Interviewer: Which surface of the target does this nanobody cover?

Designer: A patch of strands and loops, running out toward the C-terminal tail, on the molybdopterin synthase sulfur carrier subunit from Gammaproteobacteria. All the structures and outcomes we discuss are computed, not measured.

Interviewer: The target sequence is: MTALTVHCLGAFRDLGDSFTIDVDDVTVGAIRDEVSRHLLALNRSDLDGVLKRSIFAEGDELLKDHATVSGSEISLLPPVAGG

The starting binder is: DVQLVESGGGLVQPGGSLRLSCAASGFTYSITLMSWFRQAPGKEREFIGAIIIDLEKPYYAVSEKGRFTISRDNSKNTLYLQMNSLRPEDTAVYYCAAKDTDTLLWDEESFNYWGQGTLVTVSS

Co-folded model of the target and the binder:
Amino acid sequence: MTALTVHCLGAFRDLGDSFTIDVDDVTVGAIRDEVSRHLLALNRSDLDGVLKRSIFAEGDELLKDHATVSGSEISLLPPVAGG
Amino acid sequence: DVQLVESGGGLVQPGGSLRLSCAASGFTYSITLMSWFRQAPGKEREFIGAIIIDLEKPYYAVSEKGRFTISRDNSKNTLYLQMNSLRPEDTAVYYCAAKDTDTLLWDEESFNYWGQGTLVTVSS
Repeated sequence: MTALTVHCLGAFRDLGDSFTIDVDDVTVGAIRDEVSRHLLALNRSDLDGVLKRSIFAEGDELLKDHATVSGSEISLLPPVAGG
Repeated sequence: DVQLVESGGGLVQPGGSLRLSCAASGFTYSITLMSWFRQAPGKEREFIGAIIIDLEKPYYAVSEKGRFTISRDNSKNTLYLQMNSLRPEDTAVYYCAAKDTDTLLWDEESFNYWGQGTLVTVSS
């Protein structure tokens, strides 16, 4: 069980500056699933489509779904609109 | 239409530094992301990093930890790649790419504008 702080950007800022999740598996895929469960608990499953298209980063390093998080903080990067 | 032209490639010794430039013409507000890729002989094209235009913040593939810096001169629509501590395995054609979609998918196929590439050779 690892506690992670998820920093919110863009469309996710409605959830606040950040939130904490607890995960047993620190792969990005598992973290994405836990974030989806967090959205459900907040009655914000309307953001699941955005979450599916979002990328996680640790510092300035982009993480693919099979990557693991080594620290205690990550950023959730939603799609950005053109224009 | 957006056109991208890379420059700054060449021959450099191991341990050396090189700065690549990508000049964008026809740049529009619809461009959301600019990035650098590279392709070594016999390998698939590899993502290096990207800058999110609205945030003006670069993000990197894990494998480049600290050796490469991406920056952008917004006033000149020019993307830069500063490469330090170069190694022979950095030898590749380096490509600038851009996209006008609303996603952060960094996969090669998601980019719709590409430069012609500039060759970097790291050799004694």

Numbering is sequential along each chain, with no antibody scheme. Mutations are always in the binder, and each variant is built on and compared with the reference, the best design so far.

In I52R/L104V, I52 of CDR2 only grazes target V80, while L104 of CDR3 rests against target I55, L77, P78 and P79. What would you anticipate for binding?

Designer: A predicted decline. The variant has no reliable placement on the target. Valine may be too short for that nonpolar patch, or arginine may sit badly beside it; the pair doesn't separate them.

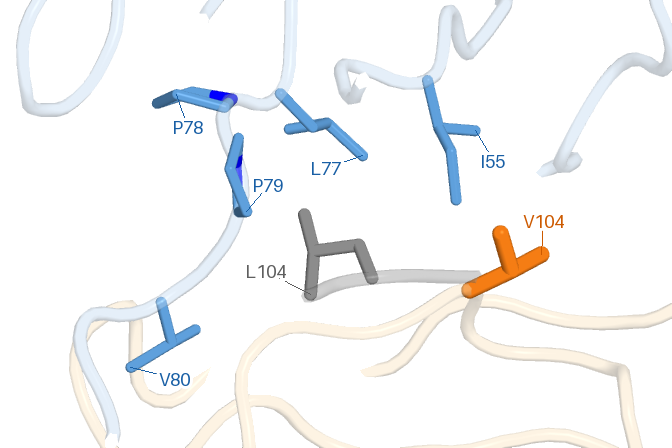
L104V beside target I55, L77 and P78 to V80, with the old side chain gray, the new one orange and target residues blue. Each close-up shows one of several predicted models, with close polar atoms joined by dashes; the description keeps to bonds found in a majority of the models.

Interviewer: Y59 in CDR2 lies across target A57, D60, L62 and L77, and T101 in CDR3 brushes target V80. Does Y59F/T101S leave binding unchanged?

Designer: No, predicted binding goes down, and no dependable complex emerges. Both mutations are small, so the tyrosine hydroxyl or the threonine methyl may matter.

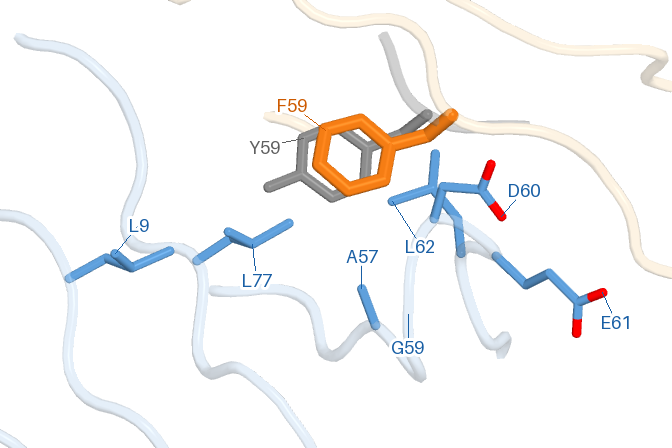
Y59F among target A57, D60, L62 and L77.

Interviewer: In CDR3, D102 and T103 both skim target R53 and P79, and D102 also skims target V80 and A81. Does D102Y/T103Y strengthen binding?

Designer: No, it is predicted to weaken. The binder's position becomes uncertain, perhaps because adjacent aromatic rings crowd this part of the loop.

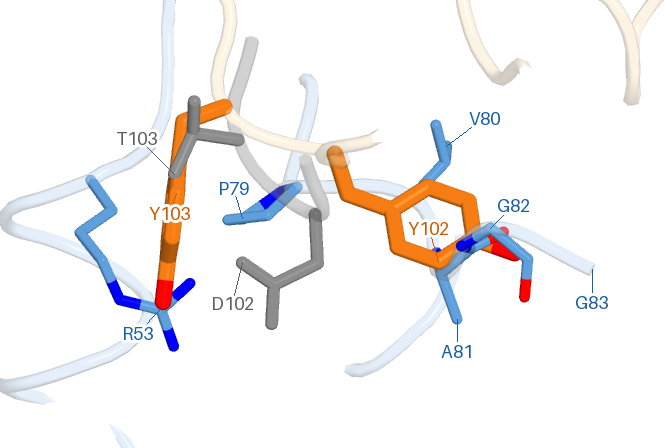
D102Y/T103Y laid onto the reference's pose, near target R53, P79, V80 and A81.

Interviewer: In CDR1, Y29 leans on target G83 and shares a backbone hydrogen bond with it, while T32 sits against target V80. Is Y29F/T32N worth pursuing?

Designer: No, it is expected to bind worse, and its contacts can't be assigned. The more polar asparagine may suit valine poorly, though losing the tyrosine hydroxyl could also contribute.

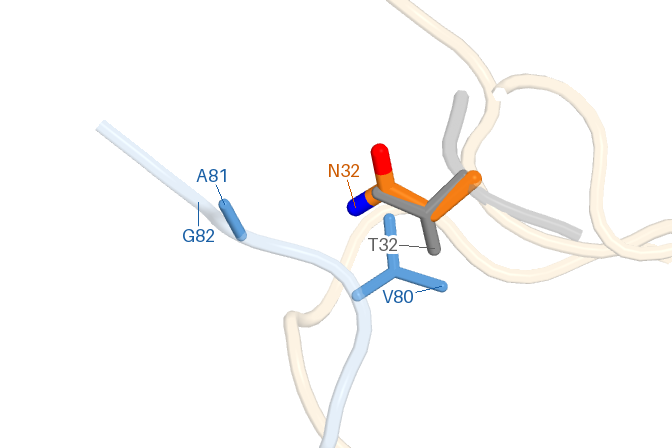
T32N near target V80, A81 and G82.

Interviewer: Y59E/D102N replaces the ring over target A57, D60, L62 and L77, and the aspartate loosely touching target R53. Is that a gain in affinity?

Designer: No, computed affinity falls, with no convincing binding mode. Glutamate would put negative charge near target D60 and take cover away from the leucines, a plausible cost, although D102N may share the blame.

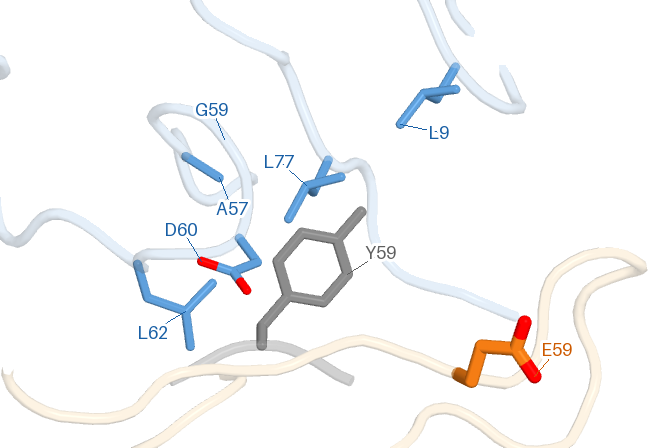
Y59E laid onto the reference's pose, near target A57, D60, L62 and L77.

Interviewer: T32 meets target V80, and P58 in CDR2 just reaches target D60. Frankly, is T32M/P58R bad news for binding?

Designer: Yes, modelled binding suffers, and the binder finds no clear seat. Methionine may be too long there, or arginine may disturb CDR2.

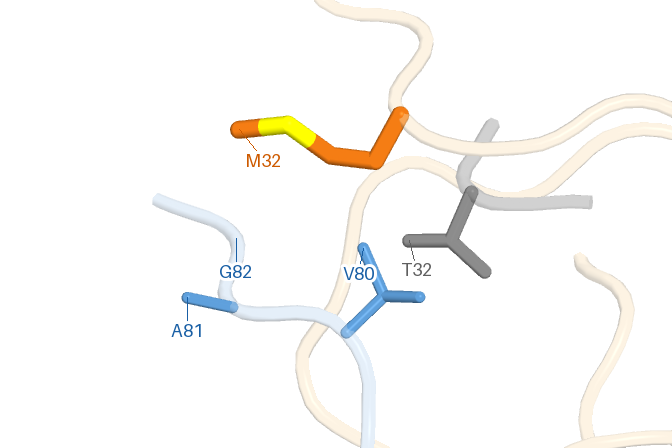
T32M beside target V80, A81 and G82.

Interviewer: What would you expect from T32Y alone, at that same contact with target V80?

Designer: A decline in predicted binding, again without a trustworthy pose. This time position 32 is isolated, and I infer that a compact side chain fits beside the target's tail better than a large ring.

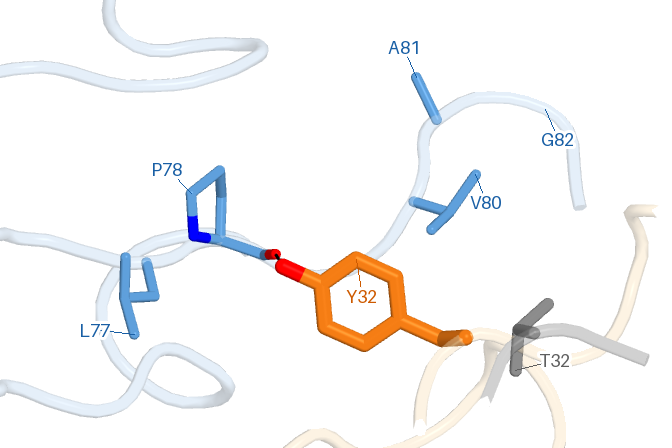
T32Y with target L77, P78 and V80 to G82.

Interviewer: P58N/W106I changes the proline grazing target D60 and the CDR3 tryptophan lying on target I55 and L62. Is binding unchanged?

Designer: Yes, about the same in the prediction, so the starting design remains the reference. N58 still grazes target D60, and I106 meets target I55 and K64. The binder shifts: its framework F47 moves from target L62 to K64, its I52 picks up target L62, and its D102 settles against target R53. Those contacts may offset the lost ring.

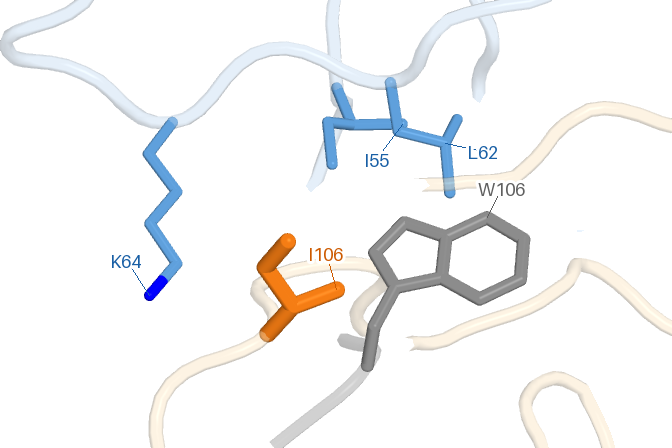
W106I beside target I55, L62 and K64.

Interviewer: T32K/W106I replaces that tryptophan together with the threonine on target V80. Does it strengthen binding?

Designer: No, computed binding gets weaker, and the interface is unresolved. Since W106I was tolerated alongside P58N, I suspect the long, charged lysine beside valine, but this isn't a clean comparison.

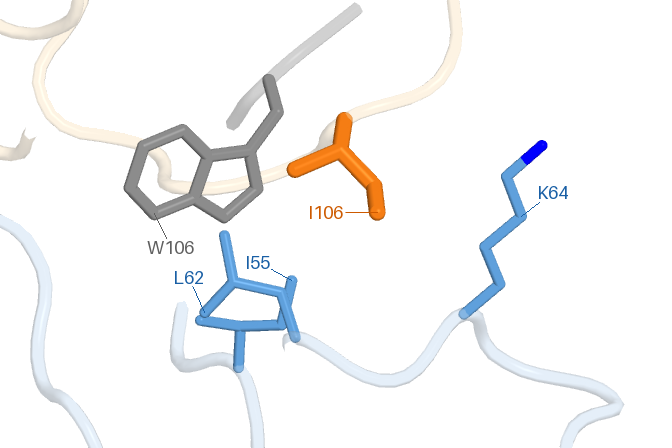
W106I with target I55, L62 and K64.

Interviewer: In P58A/L105H, the proline hardly reaches target D60, and L105 in CDR3 has no lasting target contact. Worth pursuing?

Designer: Yes, it is predicted to bind better and becomes the reference. A58 stays marginal, while H105 lies against target R53 and I55. Binder D102 gains target P79, and binder L104 lets go of target L77 and P79. A flat, polar ring may suit a spot between arginine and isoleucine, though alanine could also help by relaxing CDR2.

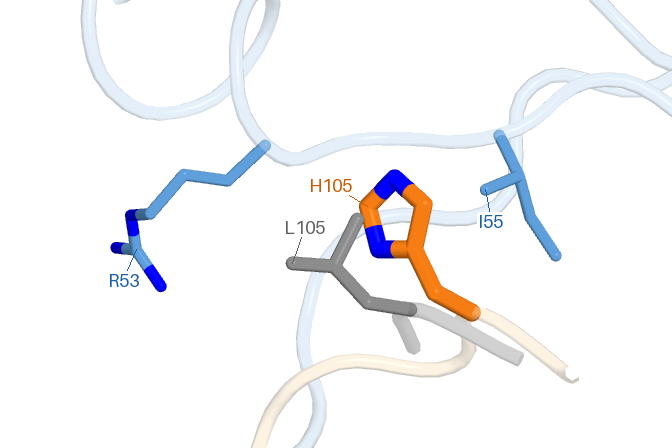
L105H beside target R53 and I55.

Interviewer: T32N/E56D changes the threonine on target V80 and a CDR2 glutamate with no regular target partner. Does affinity improve?

Designer: No, predicted affinity drops sharply, leaving no reliable pose. Trouble with asparagine beside valine would fit the earlier results at position 32, but E56D isn't excluded here.

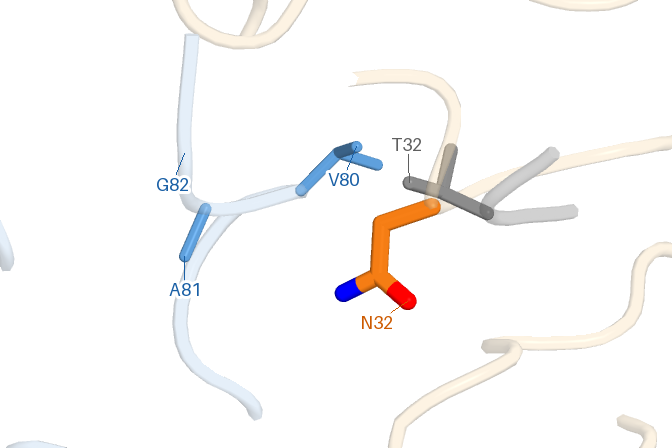
T32N with target V80, A81 and G82.

Interviewer: Y29 still leans on target G83 in this reference. Is Y29S bad news?

Designer: Yes, modelled binding suffers badly, and the binder can't be placed with confidence. Serine removes the ring, which may support the end of the target's tail or hold CDR1 in shape.

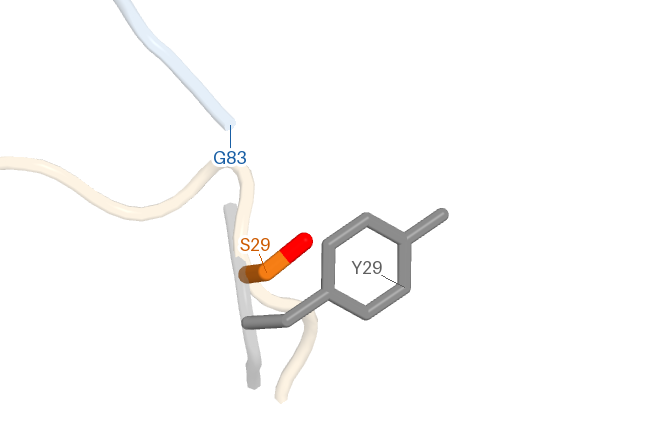
Y29S near target G83.

Interviewer: L33 in CDR1 makes no persistent contact with the target. What would you anticipate from L33M?

Designer: A large predicted improvement, and it joins the reference. M33 makes no persistent contact either, so the contacts don't explain it. Flexible methionine might fit better within the nanobody and position its loops, but that is conjecture.

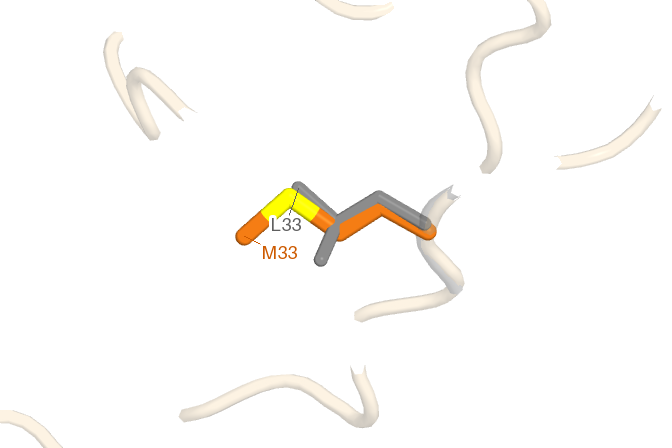
L33M, with no target residue close enough to draw.

Interviewer: D102 now forms a salt bridge with target R53, rests on target P79 and has a backbone hydrogen bond with target V80. Does D102Y leave binding unchanged?

Designer: Yes, predicted binding is about level, and the reference keeps aspartate. Y102 retains the backbone bond and lies against target V80, giving up the other contacts. New nonpolar contact may compensate for the salt bridge, and a backbone bond needs no particular side chain.

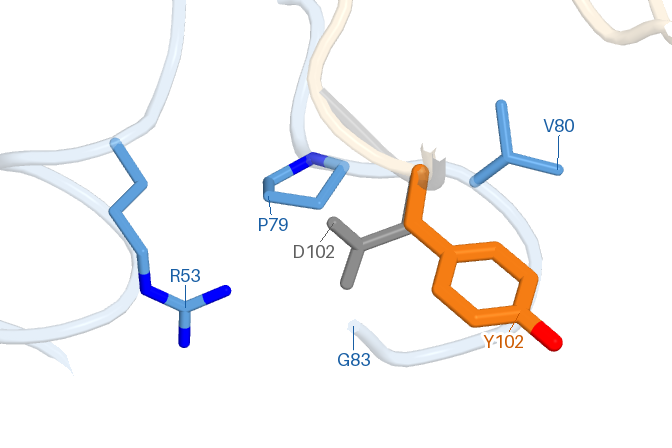
D102Y near target R53, P79, V80 and G83.

Interviewer: T32I/Y59N alters the threonine on target V80 and the tyrosine across target A57, D60, L62 and L77. Does binding strengthen?

Designer: No, it is predicted to be far weaker, with no credible docking. Asparagine probably can't cover what tyrosine does, though the isoleucine's share is unknown.

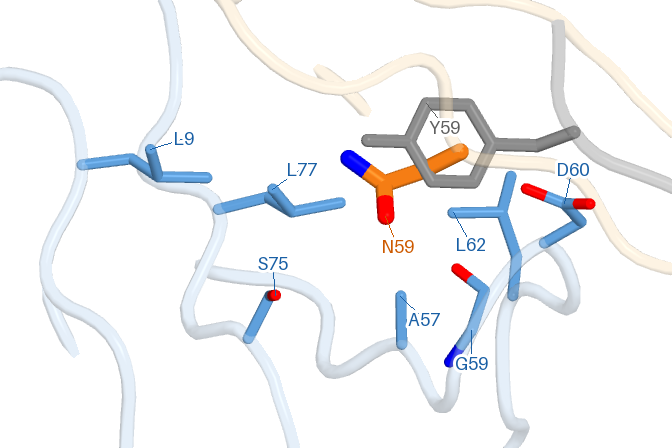
Y59N among target A57, D60, L62 and L77.

Interviewer: L104 currently sits against target I55 and V80. Is L104V by itself worth pursuing?

Designer: No, it is expected to bind far worse, and no firm pose remains. Valine is still hydrophobic, but it is shorter and branches closer to the backbone, so leucine's reach and shape appear to matter.

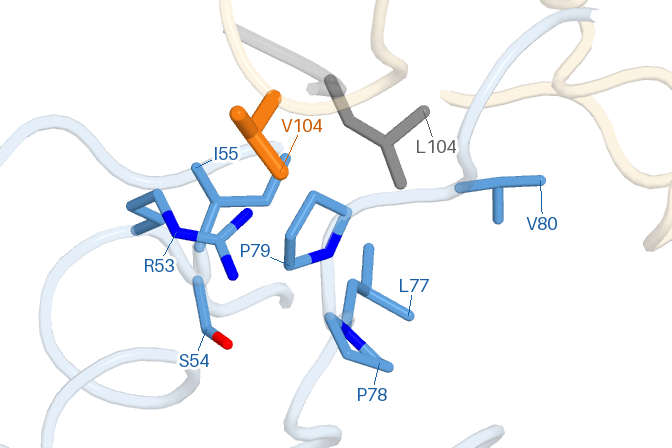
L104V with target I55, L77, P79 and V80.

Interviewer: Neither E56 in CDR2 nor S110 in CDR3 keeps contact with the target. Is E56D/S110D a gain in affinity?

Designer: Yes, computed affinity improves, and both mutations enter the reference. Neither aspartate holds a target contact, but binder T103 now rests on target R53 and P79, suggesting an indirect effect on loop shape. Neither earns the credit alone, though the result points further toward T32N as the problem in T32N/E56D.

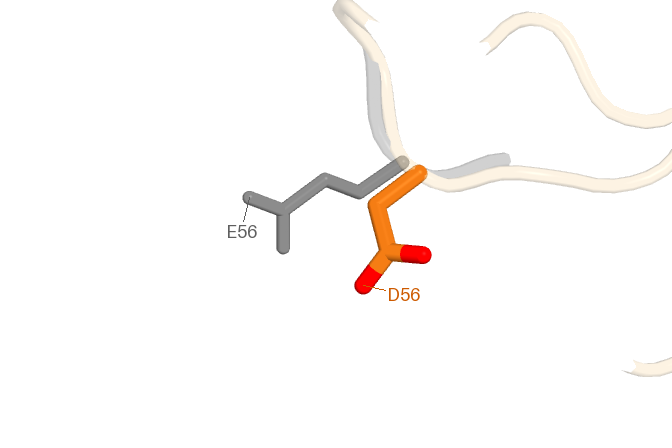
E56D, with no target residue near enough to show.

Interviewer: W106 now spans target I55, L62, L63 and K64. Is W106I on its own bad news?

Designer: Yes, predicted binding suffers. I106 loses target L63 and keeps the rest. Binder T32 loses target V80, binder D102 loses its backbone bond there, and binder T103 leaves target P79. In exchange, binder D102 leans on target R53, while binder L104 gains a backbone bond to that arginine and contact with target L77. The smaller side chain seems to make the interface rearrange, which broke even alongside P58N but falls short here.

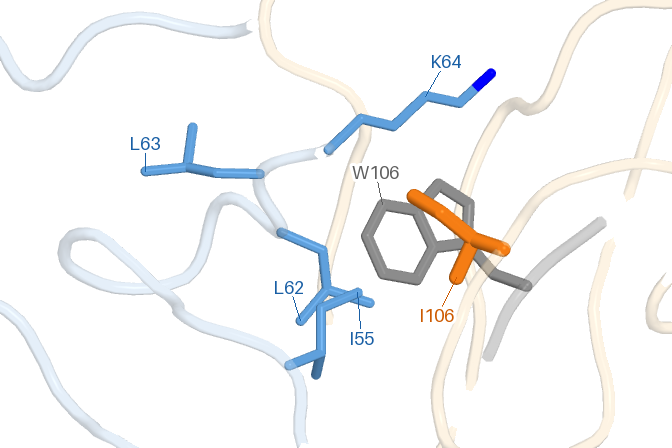
W106I against target I55, L62, L63 and K64.

Interviewer: T32 touches target V80, and D107 in CDR3 forms a salt bridge with target K64. What do you anticipate for T32I/D107A?

Designer: A predicted decline. I32 still meets target V80 and binder L104 gains target L77, but A107 has no stable partner. Losing the salt bridge is a likely cost, although isoleucine may contribute too.

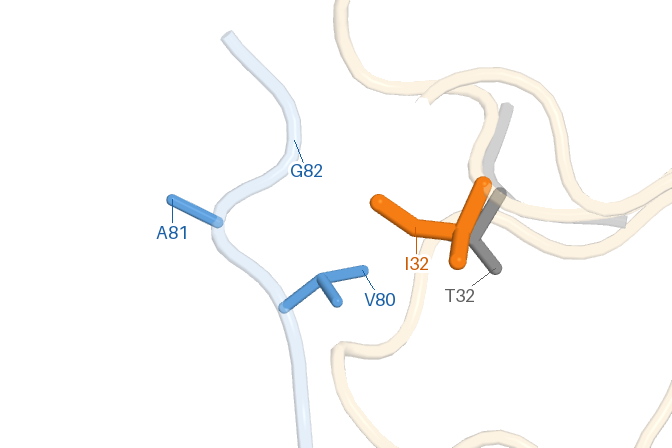
T32I beside target V80, A81 and G82.

Interviewer: Which design comes out best overall?

Designer: The one carrying L33M/E56D/P58A/L105H/S110D. It is predicted to bind far better than the start, with a confidently modelled interface.

Its sequence is: DVQLVESGGGLVQPGGSLRLSCAASGFTYSITMMSWFRQAPGKEREFIGAIIIDLDKAYYAVSEKGRFTISRDNSKNTLYLQMNSLRPEDTAVYYCAAKDTDTLHWDEEDFNYWGQGTLVTVSS

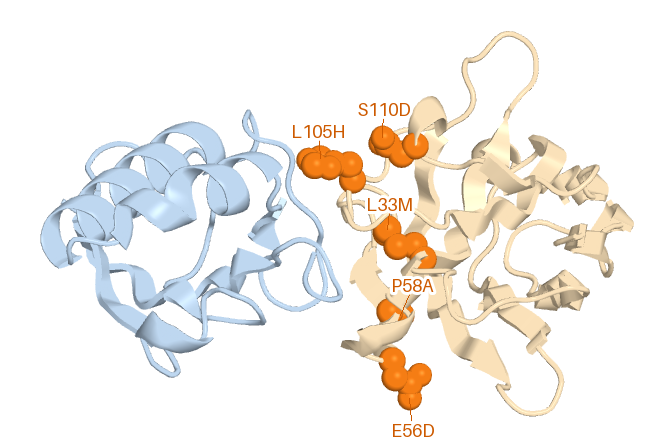
The whole final complex, target pale blue and binder pale orange, with side chains that differ from the start as orange spheres.

Interviewer: So what does this target want from a binder?

Designer: The predictions favor a CDR3 that covers target I55 with a full-length leucine at 104, histidine at 105 and a broad tryptophan at 106. On either side, binder D102 and D107 pair with target R53 and K64, though 102 also accepts tyrosine, and binder T103 rests on target R53 and P79.

Along the target's D60 to L62 stretch, they favor tyrosine at binder position 59, supported by framework F47, V62 and the backbone hydrogen bonds of Y60. Near the target's tail, they favor a compact threonine at binder position 32 and keeping tyrosine at 29, even though that ring isn't among the best design's steady contacts. Away from the interface, they prefer binder M33 and the D56/D110 pair.

They argue against shrinking binder positions 29, 104 or 106, or putting a large ring at 32. On the less direct evidence of paired mutations, they also disfavor other replacements for T32, replacing Y59, adjacent tyrosines at 102 and 103, and removing the charge at 107.